# Changing a nanobody against an HPr family phosphocarrier protein

The starting design was a nanobody (VHH) modelled against the helices and adjoining loops of an HPr family phosphocarrier protein from a Clostridiaceae bacterium.

Target sequence: MQRCQILLSSIERVKNFVRLVNQYPGQISIVSGPYVVDAKSIMGIFSLNLNEPVTVEMRDDVPAELMERLAPFSICQNNPDQQA

Starting nanobody: QVQLVESGGGSVQAGGSLRLSCAASGYINDNYLFAWFRQAPGKGDERVAVIGWGNSLTNYADSVKGRFTISQDNAKNTVYLQMNSLKPEDTALYYCASIYFEGNEIEETNWGQGTQVTVSS

Computed backbone of the complex, before any changes:
Amino acid sequence: MQRCQILLSSIERVKNFVRLVNQYPGQISIVSGPYVVDAKSIMGIFSLNLNEPVTVEMRDDVPAELMERLAPFSICQNNPDQQA
Amino acid sequence: QVQLVESGGGSVQAGGSLRLSCAASGYINDNYLFAWFRQAPGKGDERVAVIGWGNSLTNYADSVKGRFTISQDNAKNTVYLQMNSLKPEDTALYYCASIYFEGNEIEETNWGQGTQVTVSS
């Protein structure tokens, strides 16, 4: 299981994210608090609170290339107070 | 092409209420979502609430949950945002967006011009 925190706070980011994940085989999920939705379902994603970072979970059969291509959506940490 | 016109903004004291309207012109079907966004001075856009057209899908920003309610009147092609227990930090330009899906693709996004909400302490 590979995990990445992303921010999908704009309609354009959601659009680009869904297009990206639909290029890959395997089960990809978004986790937000108690909620888990299919990352390939744009309607499911819009049911989440997208103003906050969410976690993408990729099963082991998902190509590792996707993790690198998620960088534009990713929360990168250079903040000395937090490493998340 | 859907066109959106917001109304109902204004000035109100903290603790007060306002109801915003987003009137849509054009053909609307159940492949549409509507959303309210707000932009406060010097800040990025915040998605306030989302509603699926003709269904019960709703979602709210944590900052407004319990205070704001999104709703729709399908006969009037209108989406509403009821804002209760208003706080000065709710001061922003509020605008609506419509999102048209074809399958699992966003095919069209439309934006209104916005309506100003100002909350005094």
């Amino acid at each position: 299981m590979q995990r990445c925190q992303i921010l999908l706070s704009s309609i354009e980011r959601v659009k680009n994210f869904v297009r990206l994940v639909n290029q890959y085989p395997g089960q990809i999920s978004i986790v937000s608090g108690p909620y888990v939705v299919d990352a390939k379902s744009i309607m499911g994603i819009f049911s989440l609170n997208l103003n906050e970072p969410v976690t993408v979970e990729m099963r082991d059969d998902v190509p590792a290339e996707l993790m690198e291509r998620l960088a534009p959506f990713s929360i990168c940490q250079n903040n000395p107070d937090q490493q998340a | 092409q859907v066109q959106l016109v917001e109304s109902g903004g204004g000035s109100v004291q903290a603790g007060g209420s306002l109801r915003l309207s987003c009137a849509a012109s054009g053909y609307i079907n159940d492949n549409y979502l509507f959303a309210w966004f707000r932009q406060a001075p010097g800040k990025g856009d915040e998605r306030v609430a989302v509603i699926g057209w003709g269904n019960s899908l709703t979602n709210y920003a944590d900052s407004v949950k319990g205070r704001f309610t999104i709703s729709q009147d399908n006969a009037k092609n209108t989406v509403y945002l009821q804002m209760n227990s208003l706080k000065p930090e709710d001061t922003a330009l509020y605008y609506c967006a419509s999102i048209y899906f074809e399958g699992n693709e966003i095919e069209e996004t439309n934006w209104g011009q916005g309506t100003q909400v100002t909350v005094s302490s």

All structures and binding outcomes here were computed, not measured. Residues are numbered sequentially along each chain, without an antibody scheme.

The nanobody's Leu33 in CDR1 and Ile99, Phe101 and Ile106 in CDR3 covered a hydrophobic target patch formed by Ile11, Ile42, Met43 and Phe46. Around it, the binder's Arg47, Asn59, Asp62, Asn104 and Glu105 made polar contacts. This design was the first baseline.

## Asparagine 59 to aspartate and phenylalanine 101 to leucine

Asn59 in CDR2 hydrogen-bonded to the target backbone at Ser47 and Asn49 and touched Leu48, while Phe101 lay against the target's Ile42 and Met43. The variant was predicted to bind more weakly. It had no reliable placement, and the two changes' effects could not be separated.

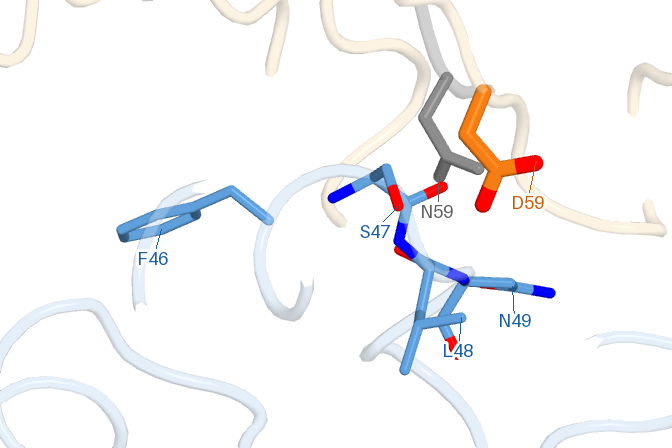
Asparagine 59 (gray) to aspartate (orange), with target residues Phe46, Ser47, Leu48 and Asn49 in blue. Throughout, dashed lines are the polar contacts of just the one model drawn; the description keeps to bonds found in a majority of the models.

## Isoleucine 106 to aspartate

Ile106 in CDR3 rested against the target's Lys15, Ile42 and Phe46. With aspartate, the modelled interaction got weaker. The new contacts were uncertain, but burying a charge beside hydrophobic residues was probably costly.

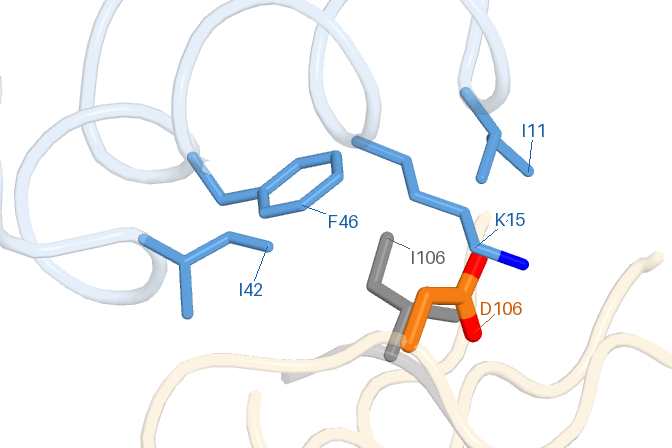
Isoleucine 106 to aspartate, overlaid on the earlier pose beside target Ile11, Lys15, Ile42 and Phe46.

## Threonine 109 to valine

Thr109 in CDR3 touched the target's Ile11. Valine left predicted binding about the same, so threonine stayed. The similarly shaped valine kept that contact, suggesting the hydroxyl mattered little.

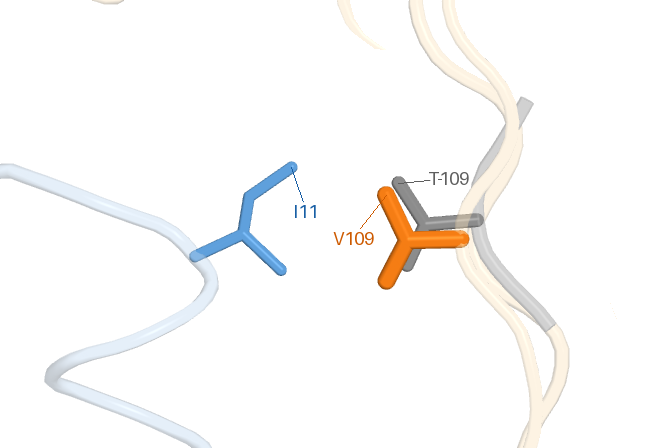
Threonine 109 to valine, beside target Ile11.

## Glutamate 105 to leucine

Glu105 in CDR3 lay along the target's Arg19 and formed a salt bridge with it. Leucine was predicted to boost binding greatly, and this variant became the baseline.

Leu105 still touched Arg19, and the binder's Asn104 gained packing against target Lys40 and Ser41. Exposed salt bridges often contribute little because water competes for both charges. Covering the arginine's hydrocarbon stem, together with a closer fit of the loop, may have been worth more.

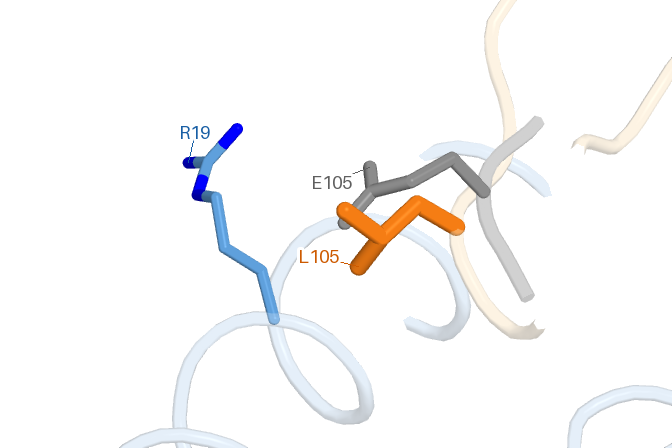
Glutamate 105 to leucine, beside target Arg19.

## Asparagine 104 to methionine

Asn104 in CDR3 hydrogen-bonded to the target backbone at Lys40 and Ile42 and nestled against Lys40 and Ser41. The predicted effect of methionine was strongly negative. No dependable arrangement emerged, perhaps because methionine could not replace the amide's hydrogen bonds.

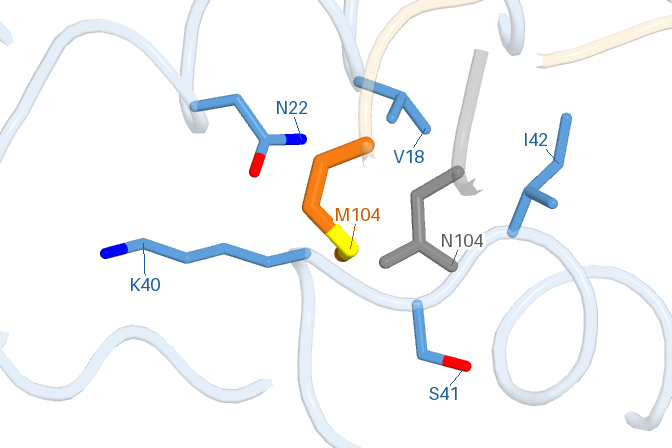
Asparagine 104 to methionine, with target Val18, Asn22, Lys40, Ser41 and Ile42.

## Asparagine 55 to tryptophan and isoleucine 106 to serine

Asn55 in CDR2 only grazed the target's Met43, whereas Ile106 met its Lys15, Ile42 and Phe46. Together the changes were predicted to diminish binding sharply, and the complex was poorly defined. A small, polar serine could have removed hydrophobic packing, though the bulky tryptophan may also have contributed.

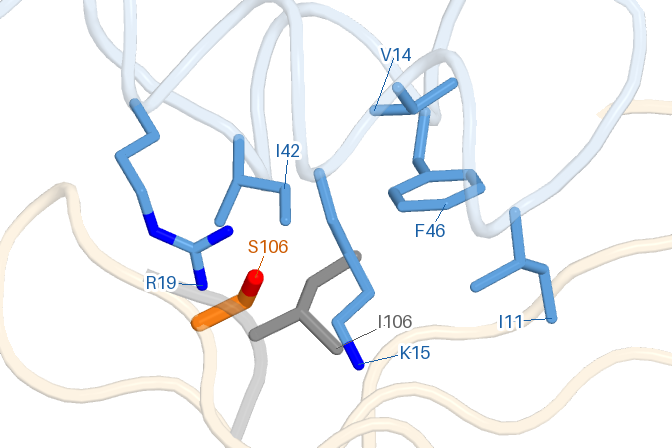
Isoleucine 106 to serine, with target residues including Lys15, Ile42 and Phe46.

## Isoleucine 106 to methionine

This variant changed only Ile106, at the same helical target surface. It was predicted to bind far more weakly and could not be placed with confidence. Since methionine is also hydrophobic, the site seemed to depend on shape as well.

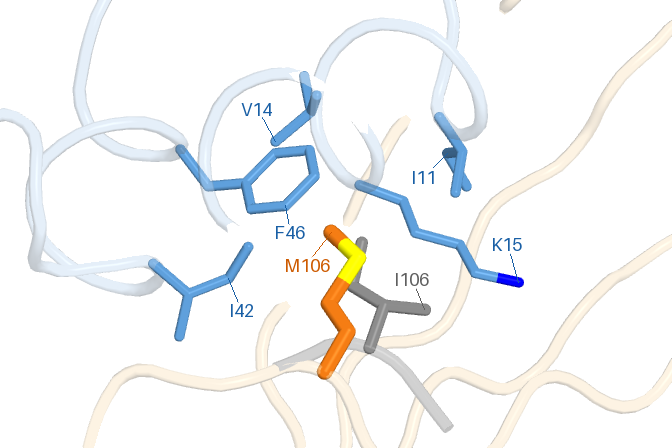
Isoleucine 106 to methionine, among target Ile11, Val14, Lys15, Ile42 and Phe46.

## Phenylalanine 101 to leucine

Phe101, which covered the target's Ile42 and Met43, was now changed alone. The modelled interaction got much weaker, leaving no trustworthy contacts to inspect. Leucine probably could not match the ring's reach and broad face.

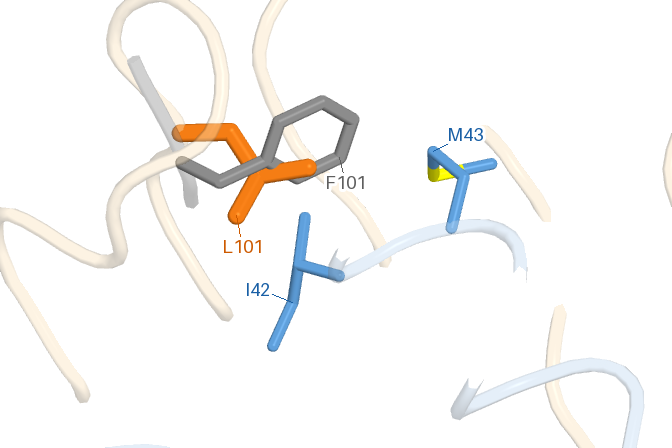
Phenylalanine 101 to leucine, beside target Ile42 and Met43.

## Asparagine 104 to tyrosine

Asn104 linked CDR3 to the target backbone at Lys40 and Ile42. Tyrosine was predicted to diminish binding greatly, and the binder's position became uncertain. As with methionine, the likely problem was a larger side chain unable to reproduce the short amide's bonding geometry.

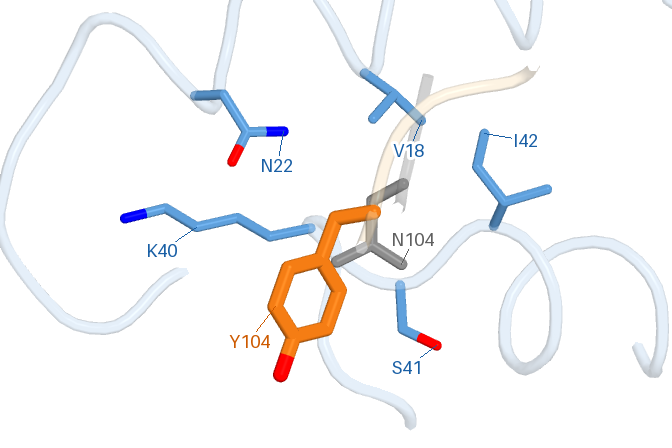
Asparagine 104 to tyrosine, with target Val18, Asn22, Lys40, Ser41 and Ile42.

## Leucine 33 to proline

Leu33 in CDR1 sat against the target's Met43 and Phe46. Proline had a large negative predicted effect, with no convincing bound arrangement. It reaches less far, restricts the backbone and lacks an amide hydrogen, so it may have disturbed both packing and local structure.

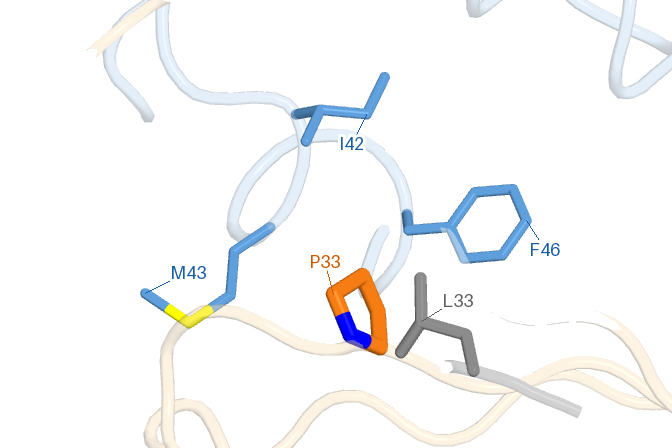
Leucine 33 to proline, near target Ile42, Met43 and Phe46.

## Asparagine 59 to serine

In the current baseline, Asn59 hydrogen-bonded to the backbone of target Ser47. The serine variant was predicted to bind more tightly and became the baseline. Ser59 bonded instead to the backbone of target Phe46 while touching Ser47. A short, neutral side chain may have fitted this stretch of helix better.

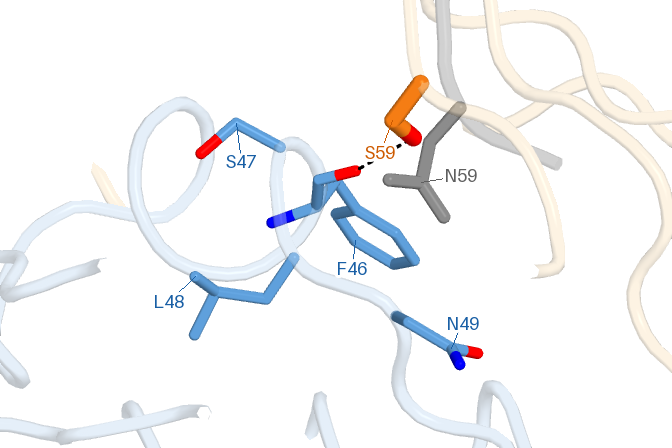
Asparagine 59 to serine, beside target Phe46, Ser47, Leu48 and Asn49.

## Isoleucine 99 to leucine

Ile99 in CDR3 bridged the target's Ile11 and Phe46. With leucine, the modelled interaction became far weaker and its geometry unreliable. The two residues are isomers, so the position of the branch probably mattered.

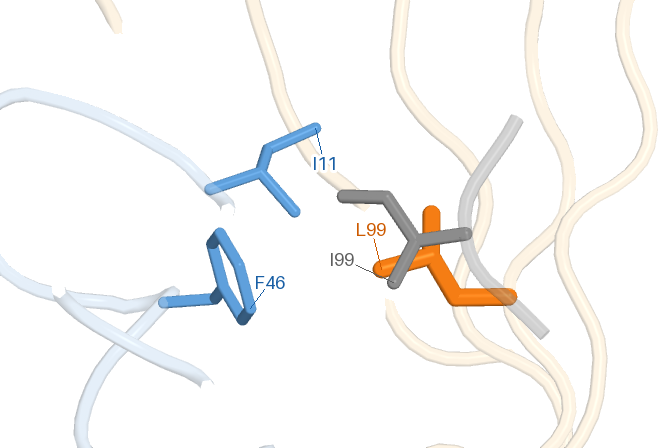
Isoleucine 99 to leucine, with target Ile11 and Phe46.

## Leucine 33 to phenylalanine and glycine 52 to leucine

Leu33 contacted the target's Met43 and Phe46, while Gly52 in CDR2 made no consistent contact. The predicted effect was positive, and both changes entered the baseline.

Phe33 kept those contacts and also reached target Ile42. Leu52 met target Met43, which the binder's Leu57 no longer touched, and Asn104 gained packing against target Ile42. Fuller coverage of the hydrophobic patch was a plausible reason, although neither change could be credited alone.

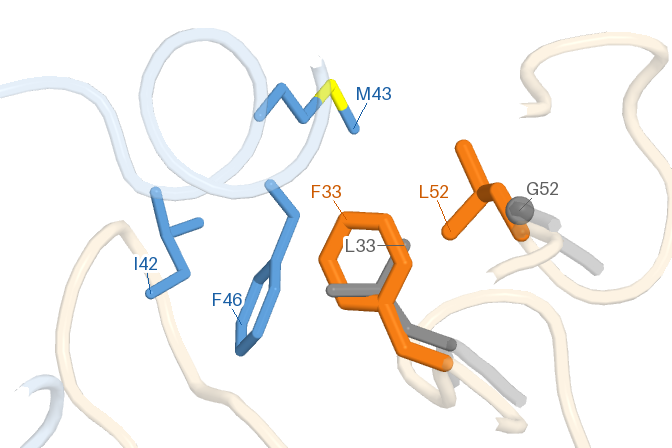
Leucine 33 to phenylalanine and glycine 52 to leucine, with target Ile42, Met43 and Phe46.

## Isoleucine 99 to glycine

Ile99 still spanned the target's Ile11 and Phe46. The glycine variant was predicted to bind much more weakly and lacked a well-defined placement. Removing the side chain probably left a gap and loosened the base of CDR3.

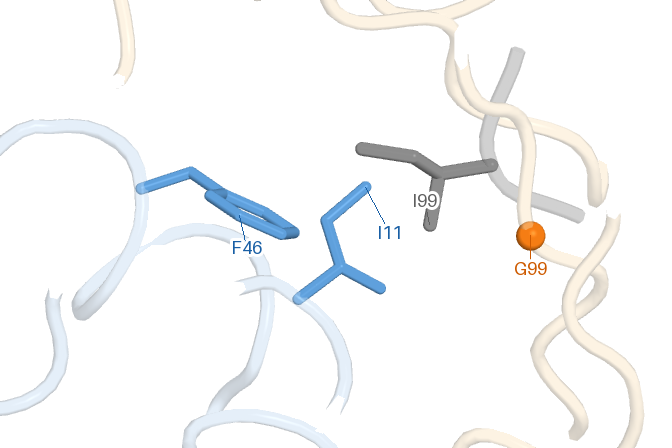
Isoleucine 99 to glycine, with target Ile11 and Phe46.

## Isoleucine 106 to leucine

Ile106 now touched the target's Val14 as well as Lys15, Ile42 and Phe46. Leucine was predicted to diminish binding substantially. It touched the same residues, so the contacts did not explain the loss.

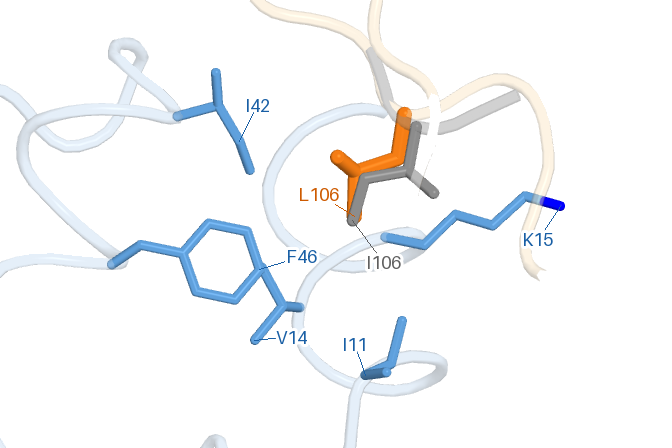
Isoleucine 106 to leucine, among target Ile11, Val14, Lys15, Ile42 and Phe46.

## Isoleucine 106 to arginine

Arginine replaced Ile106 against the same group of target residues. The modelled interaction got far weaker, and the new contacts could not be established. A long, positively charged side chain probably suited neither the hydrophobic surface nor the target's nearby Lys15.

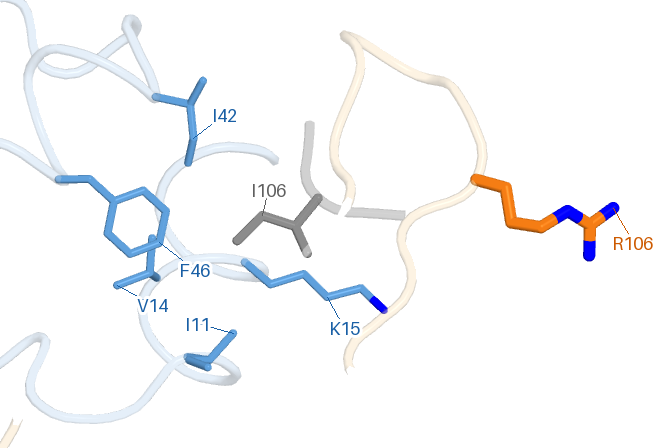
Isoleucine 106 to arginine, overlaid on the earlier pose beside target Ile11, Val14, Lys15, Ile42 and Phe46.

## Leucine 105 to isoleucine

Leu105 leaned on the target's Arg19. The predicted effect of isoleucine was negative. Ile105 only brushed Arg19, the binder's Phe33 lost contact with target Ile42, and its Arg47 and Val50 lost contact with target Phe46. Branching nearer the backbone may have shifted how the nanobody sat.

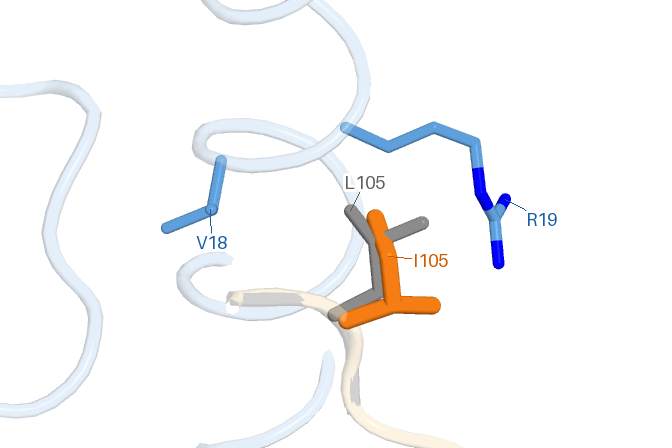
Leucine 105 to isoleucine, beside target Val18 and Arg19.

## The final design and what the predictions favor

The best design carried leucine 33 to phenylalanine, glycine 52 to leucine, asparagine 59 to serine and glutamate 105 to leucine. It was predicted to bind far more tightly than the starting design, with a confidently modelled interface.

Final nanobody: QVQLVESGGGSVQAGGSLRLSCAASGYINDNYFFAWFRQAPGKGDERVAVILWGNSLTSYADSVKGRFTISQDNAKNTVYLQMNSLKPEDTALYYCASIYFEGNLIEETNWGQGTQVTVSS

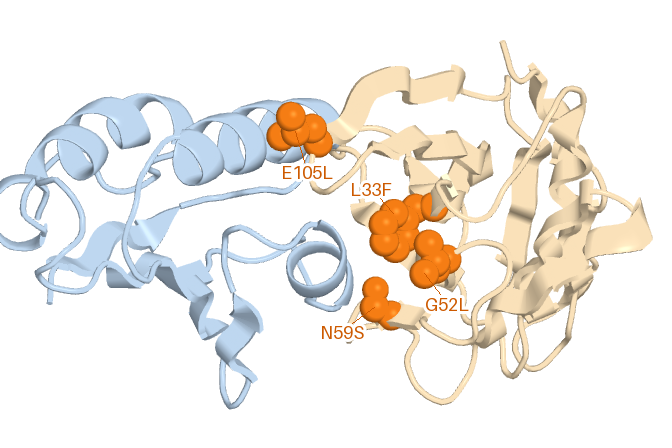
The final complex, with the target in pale blue, the binder in pale orange and side chains that differ from the start as orange spheres.

The predictions favor closely fitted hydrophobic coverage of the target's Ile11, Ile42, Met43 and Phe46. On the binder, that means isoleucine at 99 and 106, phenylalanine at 101, and Phe33 paired with Leu52. Framework Phe37 and Trp111 also cover target Ile11, as does position 109, where threonine and valine fared alike.

Around this core, they favor short, neutral side chains that hydrogen-bond to the target backbone, namely Asn104 and Ser59, and leucine at 105 against target Arg19. They disfavor charge at 106, larger residues at 104, proline at 33 and glycine at 99. Even conservative hydrophobic swaps at 99, 101, 105 and 106 weakened predicted binding, so this surface appears to need the right shape as well as the right chemistry.